Nanobody swaps against a bacterial DUF2325 domain-containing protein

The target, a DUF2325 domain-containing protein: MCVAVIGGVRRLGPHYLRAAERMGVELRLFNEPGAEMADKLYRADAMIIFTNMVSHNGRRLAKKAAKLHGIPVFMHHACGLCTLRECLNCLKIVSDASSGGRCS

The starting nanobody: QVQLQESGGGLVQPGGSLRLSCAASGSISNVNAMGWYRQTPGNQRELVATINKDGDTYYADSLKGRFTISRENAENTVYLQMNSLKPEDTAIYYCKYSVVYRGIFARSYWGQGTQVTVSS

Modelled complex:
């Protein structure tokens, strides 16, 4: 499973990646989405947006890109490690119950 | 278990056309989007085109209107019409289905790929 994370605290990046790795989830971290976001989501299965760390326009661009790829968007105001784990755990439970491809 | 299979690839001369199609080997529901991607040796897989369940389409800028993505509603079959093919379009083409159930289930299905070769 591959999850795109939009926003979040830049200094927590290594911690986000370690938490996801322990859960068997690959993360793609994005600080602020740009106009080319759709091209960069080619392998993502889901998107998490930390709304307190992303501009209104960045949030709009990220949601548009996710819609084009047909992936779900989860928005959270808080960007802490506990919030990330909780969201990933929910997605991982659903993914583990199904068979098929991996993010790569 | 669902597997996707591409067809329609092959060898074609520059300026020629190909139509790719993608079908699932089993029953699949809640397909939220379908797309085509391509990959050359030593490079990351790149987006070609997507179409979502609402009919919205997106094309990578490099295609300049040469490719058209379409879908067949009843079978969740996706097509890529490729016209005015150039040698730089030579790649393995993959289809991808994105499945979302009740907003909490998220899964991608990838095809095995079909080779498209454009040369004199």
């Amino acid at each position: 499973m591959c999850v795109a994370v939009i926003g979040g605290v830049r200094r927590l990046g290594p911690h986000y990646l370690r938490a996801a790795e322990r859960m068997g989830v690959e993360l793609r971290l994005f600080n602020e989405p740009g106009a080319e976001m759709a091209d960069k989501l080619y392998r993502a299965d889901a998107m998490i947006i930390f709304t307190n760390m992303v501009s209104h326009n960045g949030r709009r661009l990220a949601k548009k890109a996710a819609k084009l790829h047909g992936i779900p968007v989860f928005m959270h105001h808080a960007c802490g490690l506990c919030t990330l784990r909780e969201c990933l755990n929910c997605l991982k439970i659903v993914s583990d119950a199904s068979s098929g491809g991996r993010c790569s | 278990q669902v597997q996707l299979q591409e067809s329609g690839g092959g060898l074609v001369q520059p300026g020629g056309s190909l139509r790719l199609s993608c079908a699932a080997s089993g029953s699949i529901s809640n397909v939220n989007a379908m797309g085509w991607y391509r990959q050359t040796p030593g490079n990351q897989r790149e987006l070609v085109a997507t179409i979502n369940k609402d009919g919205d389409t997106y094309y990578a800028d490099s295609l300049k209107g040469r490719f058209t993505i379409s879908r067949e509603n009843a079978e969740n079959t996706v097509y890529l019409q490729m016209n005015s093919l150039k040698p730089e379009d030579t790649a393995i083409y993959y289809c991808k289905y994105s499945v979302v159930y009740r907003g909490i289930f998220a899964r991608s299905y990838w095809g095995q790929g079909t080779q498209v070769t454009v040369s004199s």

The site spans the target's helical Y42 and K67 to H69, the loop from G70 to P72, D45, and the region around V94. The nanobody's framework meets Y42 and H69, CDR2 lies by K67 and L68, and CDR3 reaches D45, P72 and V94. All structures and outcomes here come from prediction, not experiment. Both chains are numbered sequentially, without an antibody numbering scheme. Every swap is in the nanobody, and each mutant is built on and compared with the running best, initially the starting design.

1. What does A106W do in CDR3? Predicted binding is essentially unchanged. Alanine touches target P72, while tryptophan also reaches M1, D45, A46, L91 and S95. The pose shifts, and binder K96 trades its hydrogen bond to target Y42 for a salt bridge with D45. More contact brings no clear gain, and the swap is dropped.

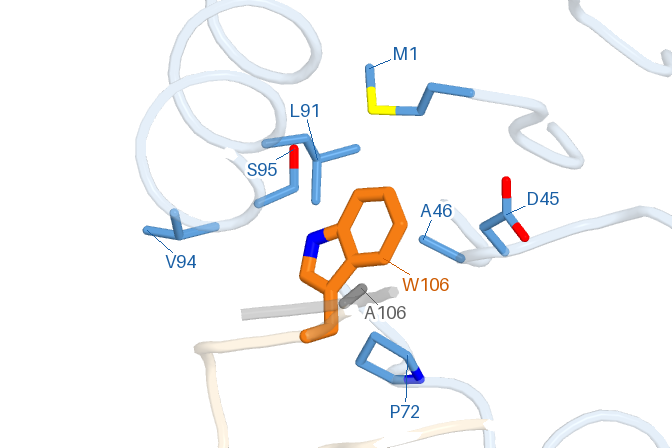
A106W near target D45, P72 and L91, with the old side chain gray, the new one orange and target residues blue. The close-ups each come from a single predicted structure, whose polar contacts are dashed; the text follows the consensus of the predictions, so the two can differ.

2. How does S98T+V100H in CDR3 fare? Predicted binding is reduced. Binder S98 hydrogen-bonds to the target's H69 backbone, and V100 rests on target P72. Both replacements are bulkier, but the mutant cannot be placed reliably, so the cause is unclear. Neither is kept.

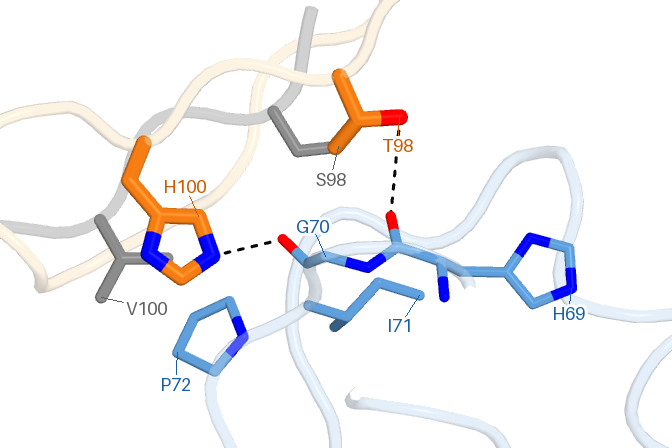
S98T+V100H beside target H69 to P72.

3. What follows from D56Y+Y58N+R107L+Y109W, across CDR2 and CDR3? The modelled interaction gets much weaker, with no dependable pose. The mutant gives up the Y58 ring, which lies on target A38 and L68 and hydrogen-bonds to D39, and the R107 side chain, which meets target S98. Binder D56 and Y109 make little or no contact. No single swap can be blamed.

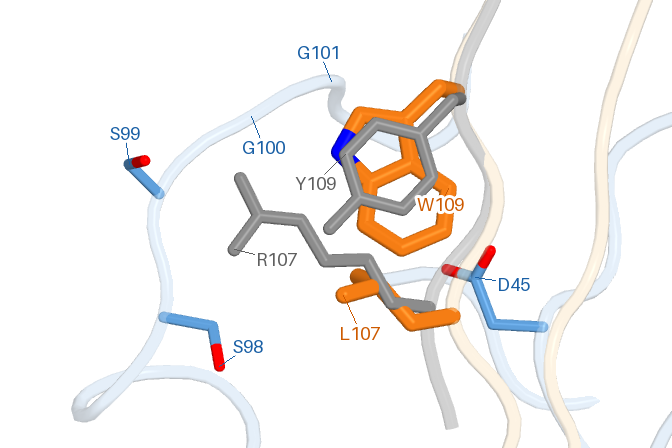
R107L+Y109W near target D45 and S98, overlaid on the earlier pose.

4. And A33P+V100M, in CDR1 and CDR3? This is expected to be a much weaker binder, and its placement is uncertain. Binder A33 sits against target H69, and V100 against P72. Proline might distort the base of CDR1, though methionine could also be responsible.

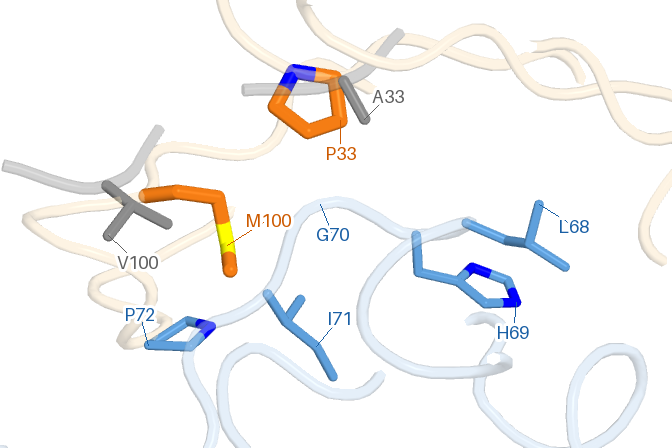
A33P+V100M by target H69 and P72, overlaid on the earlier pose.

5. What about N52D+Y58M+V100H+I104K, across CDR2 and CDR3? Predicted binding is improved, and this becomes the running best. In a shifted pose, binder M58 lies along target K67 and L68, without tyrosine's bond to D39, and H100 keeps valine's contact with P72. Binder D52 loses asparagine's backbone bond to target K67 but puts a complementary charge nearby. Position 104 still only grazes the target. The credit belongs to the set.

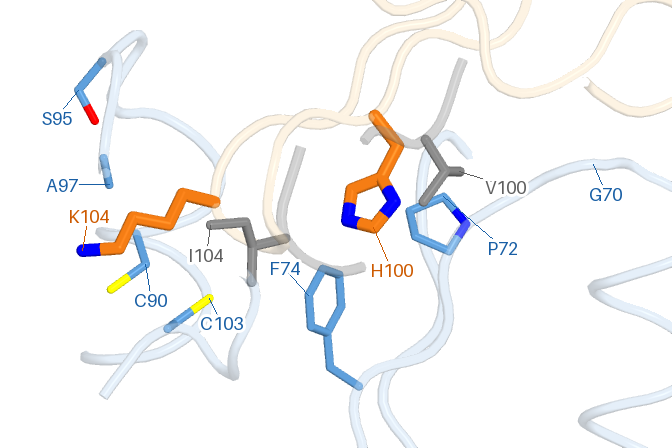
V100H+I104K near target G70, P72 and C90.

6. Does N32G in CDR1 matter? Predicted binding is greatly reduced. Asparagine only brushes target G70, and glycine makes no lasting contact. The pose moves, parting binder A33 from target G70 and M58 from K67, although binder D56 gains a salt bridge to K67. Glycine's flexibility may loosen CDR1.

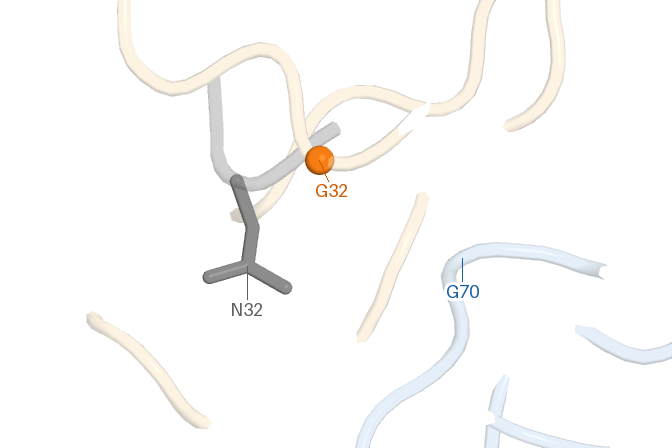
N32G beside target G70.

7. Where does D56Y+M58S+S98H+K104Y, in CDR2 and CDR3, lead? It is computed to be highly unfavorable, and no clear pose emerges. Serine lacks the reach of M58 across target K67 and L68, and histidine may crowd the spot where binder S98 bonds to the target's G70 backbone. Binder D56 and K104 have only marginal contacts.

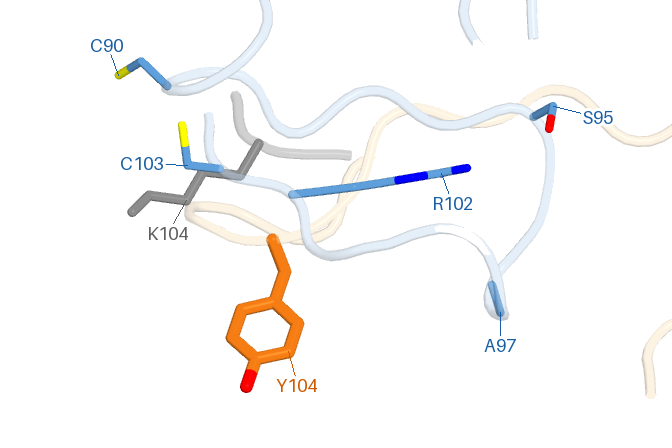
K104Y near target C90, S95 and C103.

8. How does K96R+F105L+A106S+S108D in CDR3 compare? The modelled interaction is far weaker, with no reliable placement. The original residues meet target H69, V94, P72 and D45, respectively. Replacing the hydrogen-bonding S108 with aspartate could set two negative charges together at target D45, but the other swaps cloud that inference.

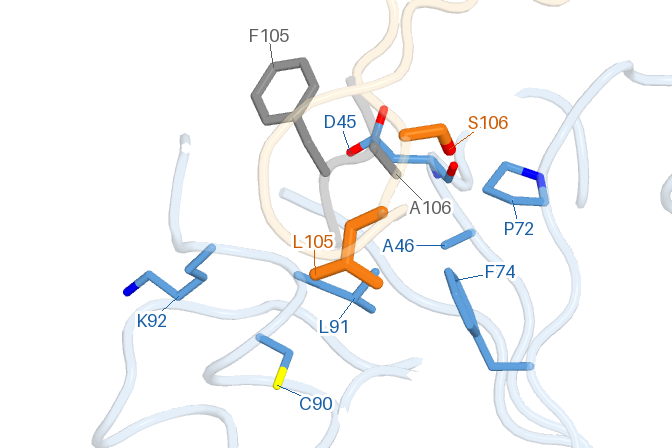
F105L+A106S near target D45, P72 and L91, overlaid on the earlier pose.

9. What happens with A33H+A106R, in CDR1 and CDR3? Predicted binding drops sharply, and the pose is unresolved. Alanines against target G70 and P72 give way to large polar side chains. Size alone is a poor explanation at 106, where tryptophan is tolerated in the first mutant, so charge there or crowding at 33 may matter.

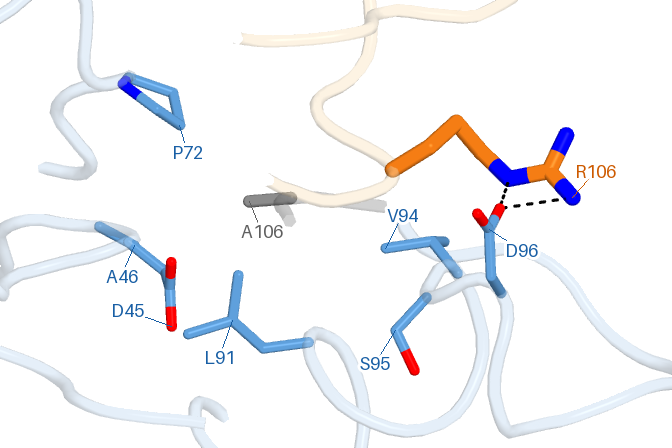
A106R near target D45, P72 and V94.

10. What is the effect of Y101Q+S108F in CDR3? The mutant is expected to bind far more weakly and has no trustworthy pose. Binder Y101 has no persistent target contact, whereas S108 bonds to target D45. Phenylalanine lacks serine's hydroxyl and would put a nonpolar ring beside that acid, a plausible cost.

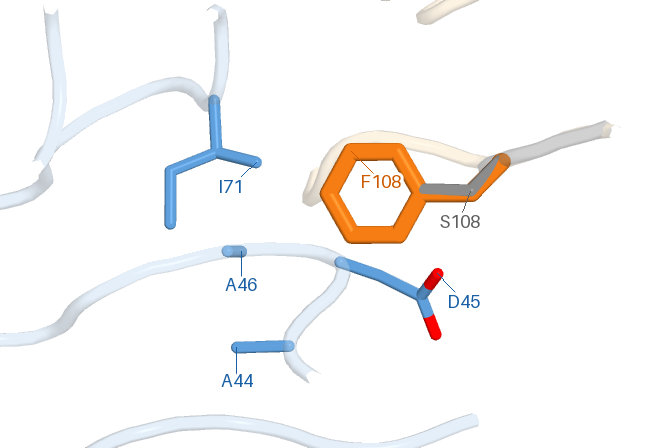
S108F by target D45 and I71, overlaid on the earlier pose.

11. How about S98T+F105P in CDR3? The modelled interaction gets much stronger, making this the running best. The pose shifts: binder T98 rests on target G70 and bonds to the H69 backbone, whereas serine bonds to G70. Position 105 moves from target V94 to M1 and S95, and binder D52 settles against K67. Proline may stiffen CDR3 in a suitable shape, though neither swap is tested alone. S98T and V100H, unfavorable in the second mutant, now coexist, so context matters.

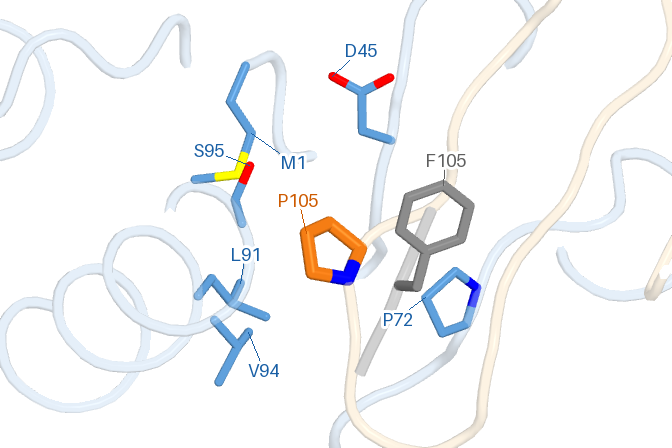
F105P near target M1, V94 and S95, with the old binder overlaid on the new pose.

12. What comes of D52A+D54E+R102H+A106T, in CDR2 and CDR3? Predicted binding is much reduced, with no convincing pose. Binder D52 and D54 both form salt bridges with target K67; one acid is removed and the other lengthened. Branched threonine may disturb A106's backbone bond to target D45. Removing the binder's R102 from near the target's own R102 should ease repulsion, but does not rescue the set.

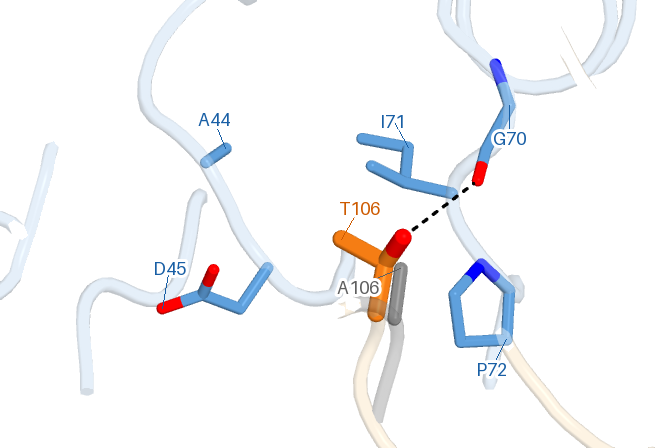
A106T near target D45, I71 and P72.

13. What does G103E do in CDR3? The swap is computed to be strongly unfavorable. Glycine makes a backbone-to-backbone hydrogen bond with target C103, while glutamate holds no contact. Binder D52 also stops packing against target K67. The close approach may need glycine's small size or its unusual backbone angles.

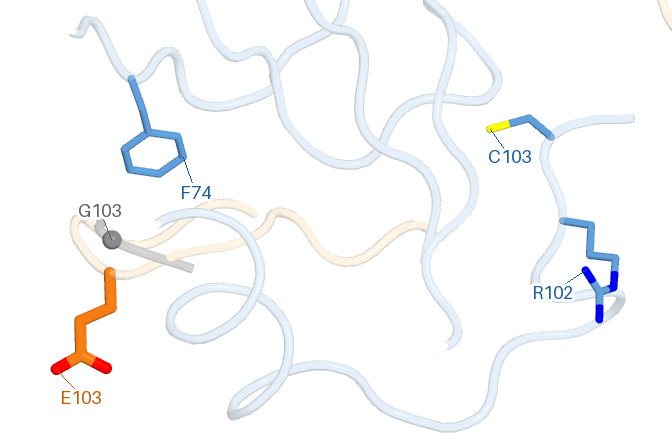
G103E near target F74, R102 and C103.

14. And H100V+P105Y in CDR3? A much weaker binder is expected. Valine keeps target P72 but loses histidine's contact with I71. Tyrosine lies on target V94, as phenylalanine did, giving up M1 and S95, and the pose shifts. This fits a role for histidine and proline without separating them.

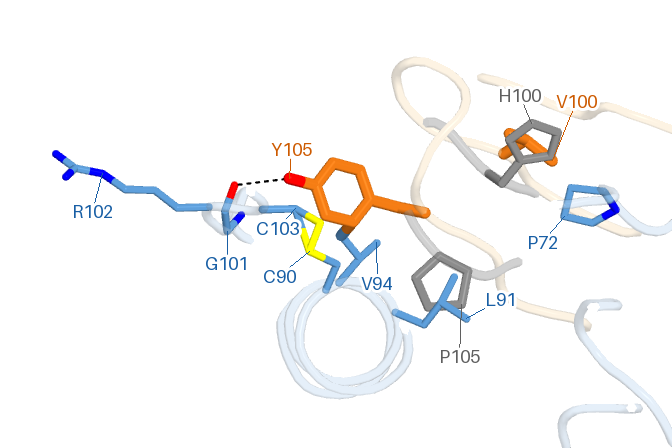
H100V+P105Y near target P72, L91 and V94, with the old binder overlaid on the new pose.

15. How does V31A in CDR1 fare? Predicted binding is improved, and the mutant becomes the running best. Neither side chain steadily touches the target. Elsewhere, binder P105 gains target L91, while D52 loses packing on K67 and T98 its bond to H69. These contacts do not readily explain the gain.

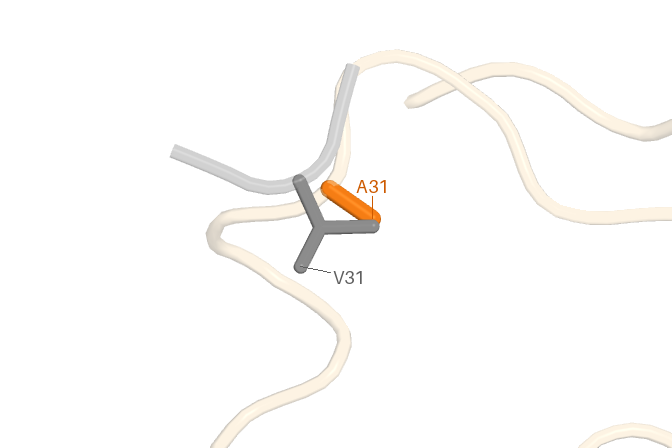
V31A, with no target residue close enough to draw.

16. What about N32Q+D52Q+H100S+K104L, across all three CDRs? The modelled interaction gets much weaker. Binder Q32 and L104 keep their contacts with target G70 and V94. However, neutral Q52 replaces the salt bridge to target K67 with a backbone hydrogen bond, and S100 loses histidine's bond to G70 and close fit against I71 and P72. These two losses are the likeliest causes.

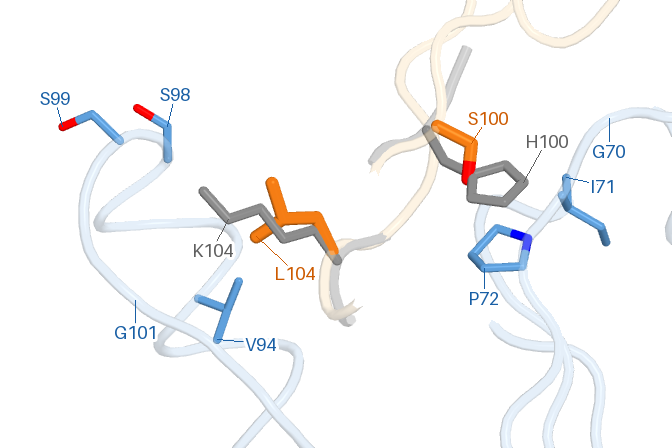
H100S+K104L near target G70, P72 and V94.

The best design overall carries V31A+N52D+Y58M+S98T+V100H+I104K+F105P. It has a confidently modelled interface and is predicted to bind far more strongly than the start.

Its sequence: QVQLQESGGGLVQPGGSLRLSCAASGSISNANAMGWYRQTPGNQRELVATIDKDGDTMYADSLKGRFTISRENAENTVYLQMNSLKPEDTAIYYCKYTVHYRGKPARSYWGQGTQVTVSS

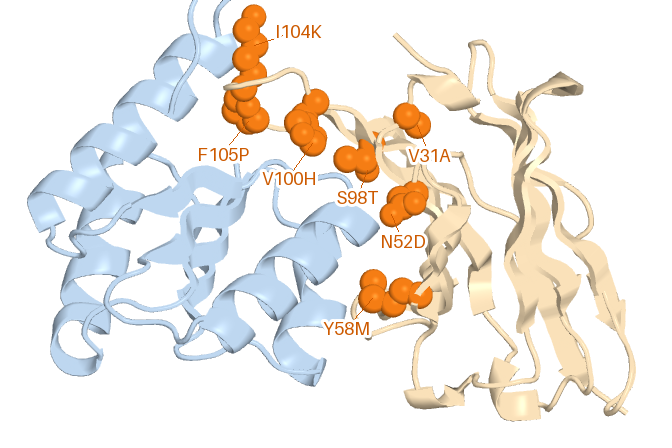
The final complex, with the target pale blue, the binder pale orange and the changed side chains as orange spheres.

The predictions favor a binder that surrounds target K67 with aspartates at 52, 54 and 56, and covers L68 and H69 with methionine at 58. Framework Y37, R45 and W110 enclose target Y42. Along target H69 to P72, the favored design has asparagine at 32, small residues at 33 and 98, and histidine at 100. In CDR3, glycine at 103 and alanine at 106 make backbone bonds to target C103 and D45, while proline at 105 sits on M1, L91 and S95. Alanine is preferred to valine at 31.

The clearest swaps to avoid are N32G and G103E, each computed to be very costly alone. More tentatively, since the evidence comes from combined swaps, the predictions disfavor neutralizing binder D52, shrinking H100, enlarging A33, or putting an acid or aromatic ring at 108 beside target D45.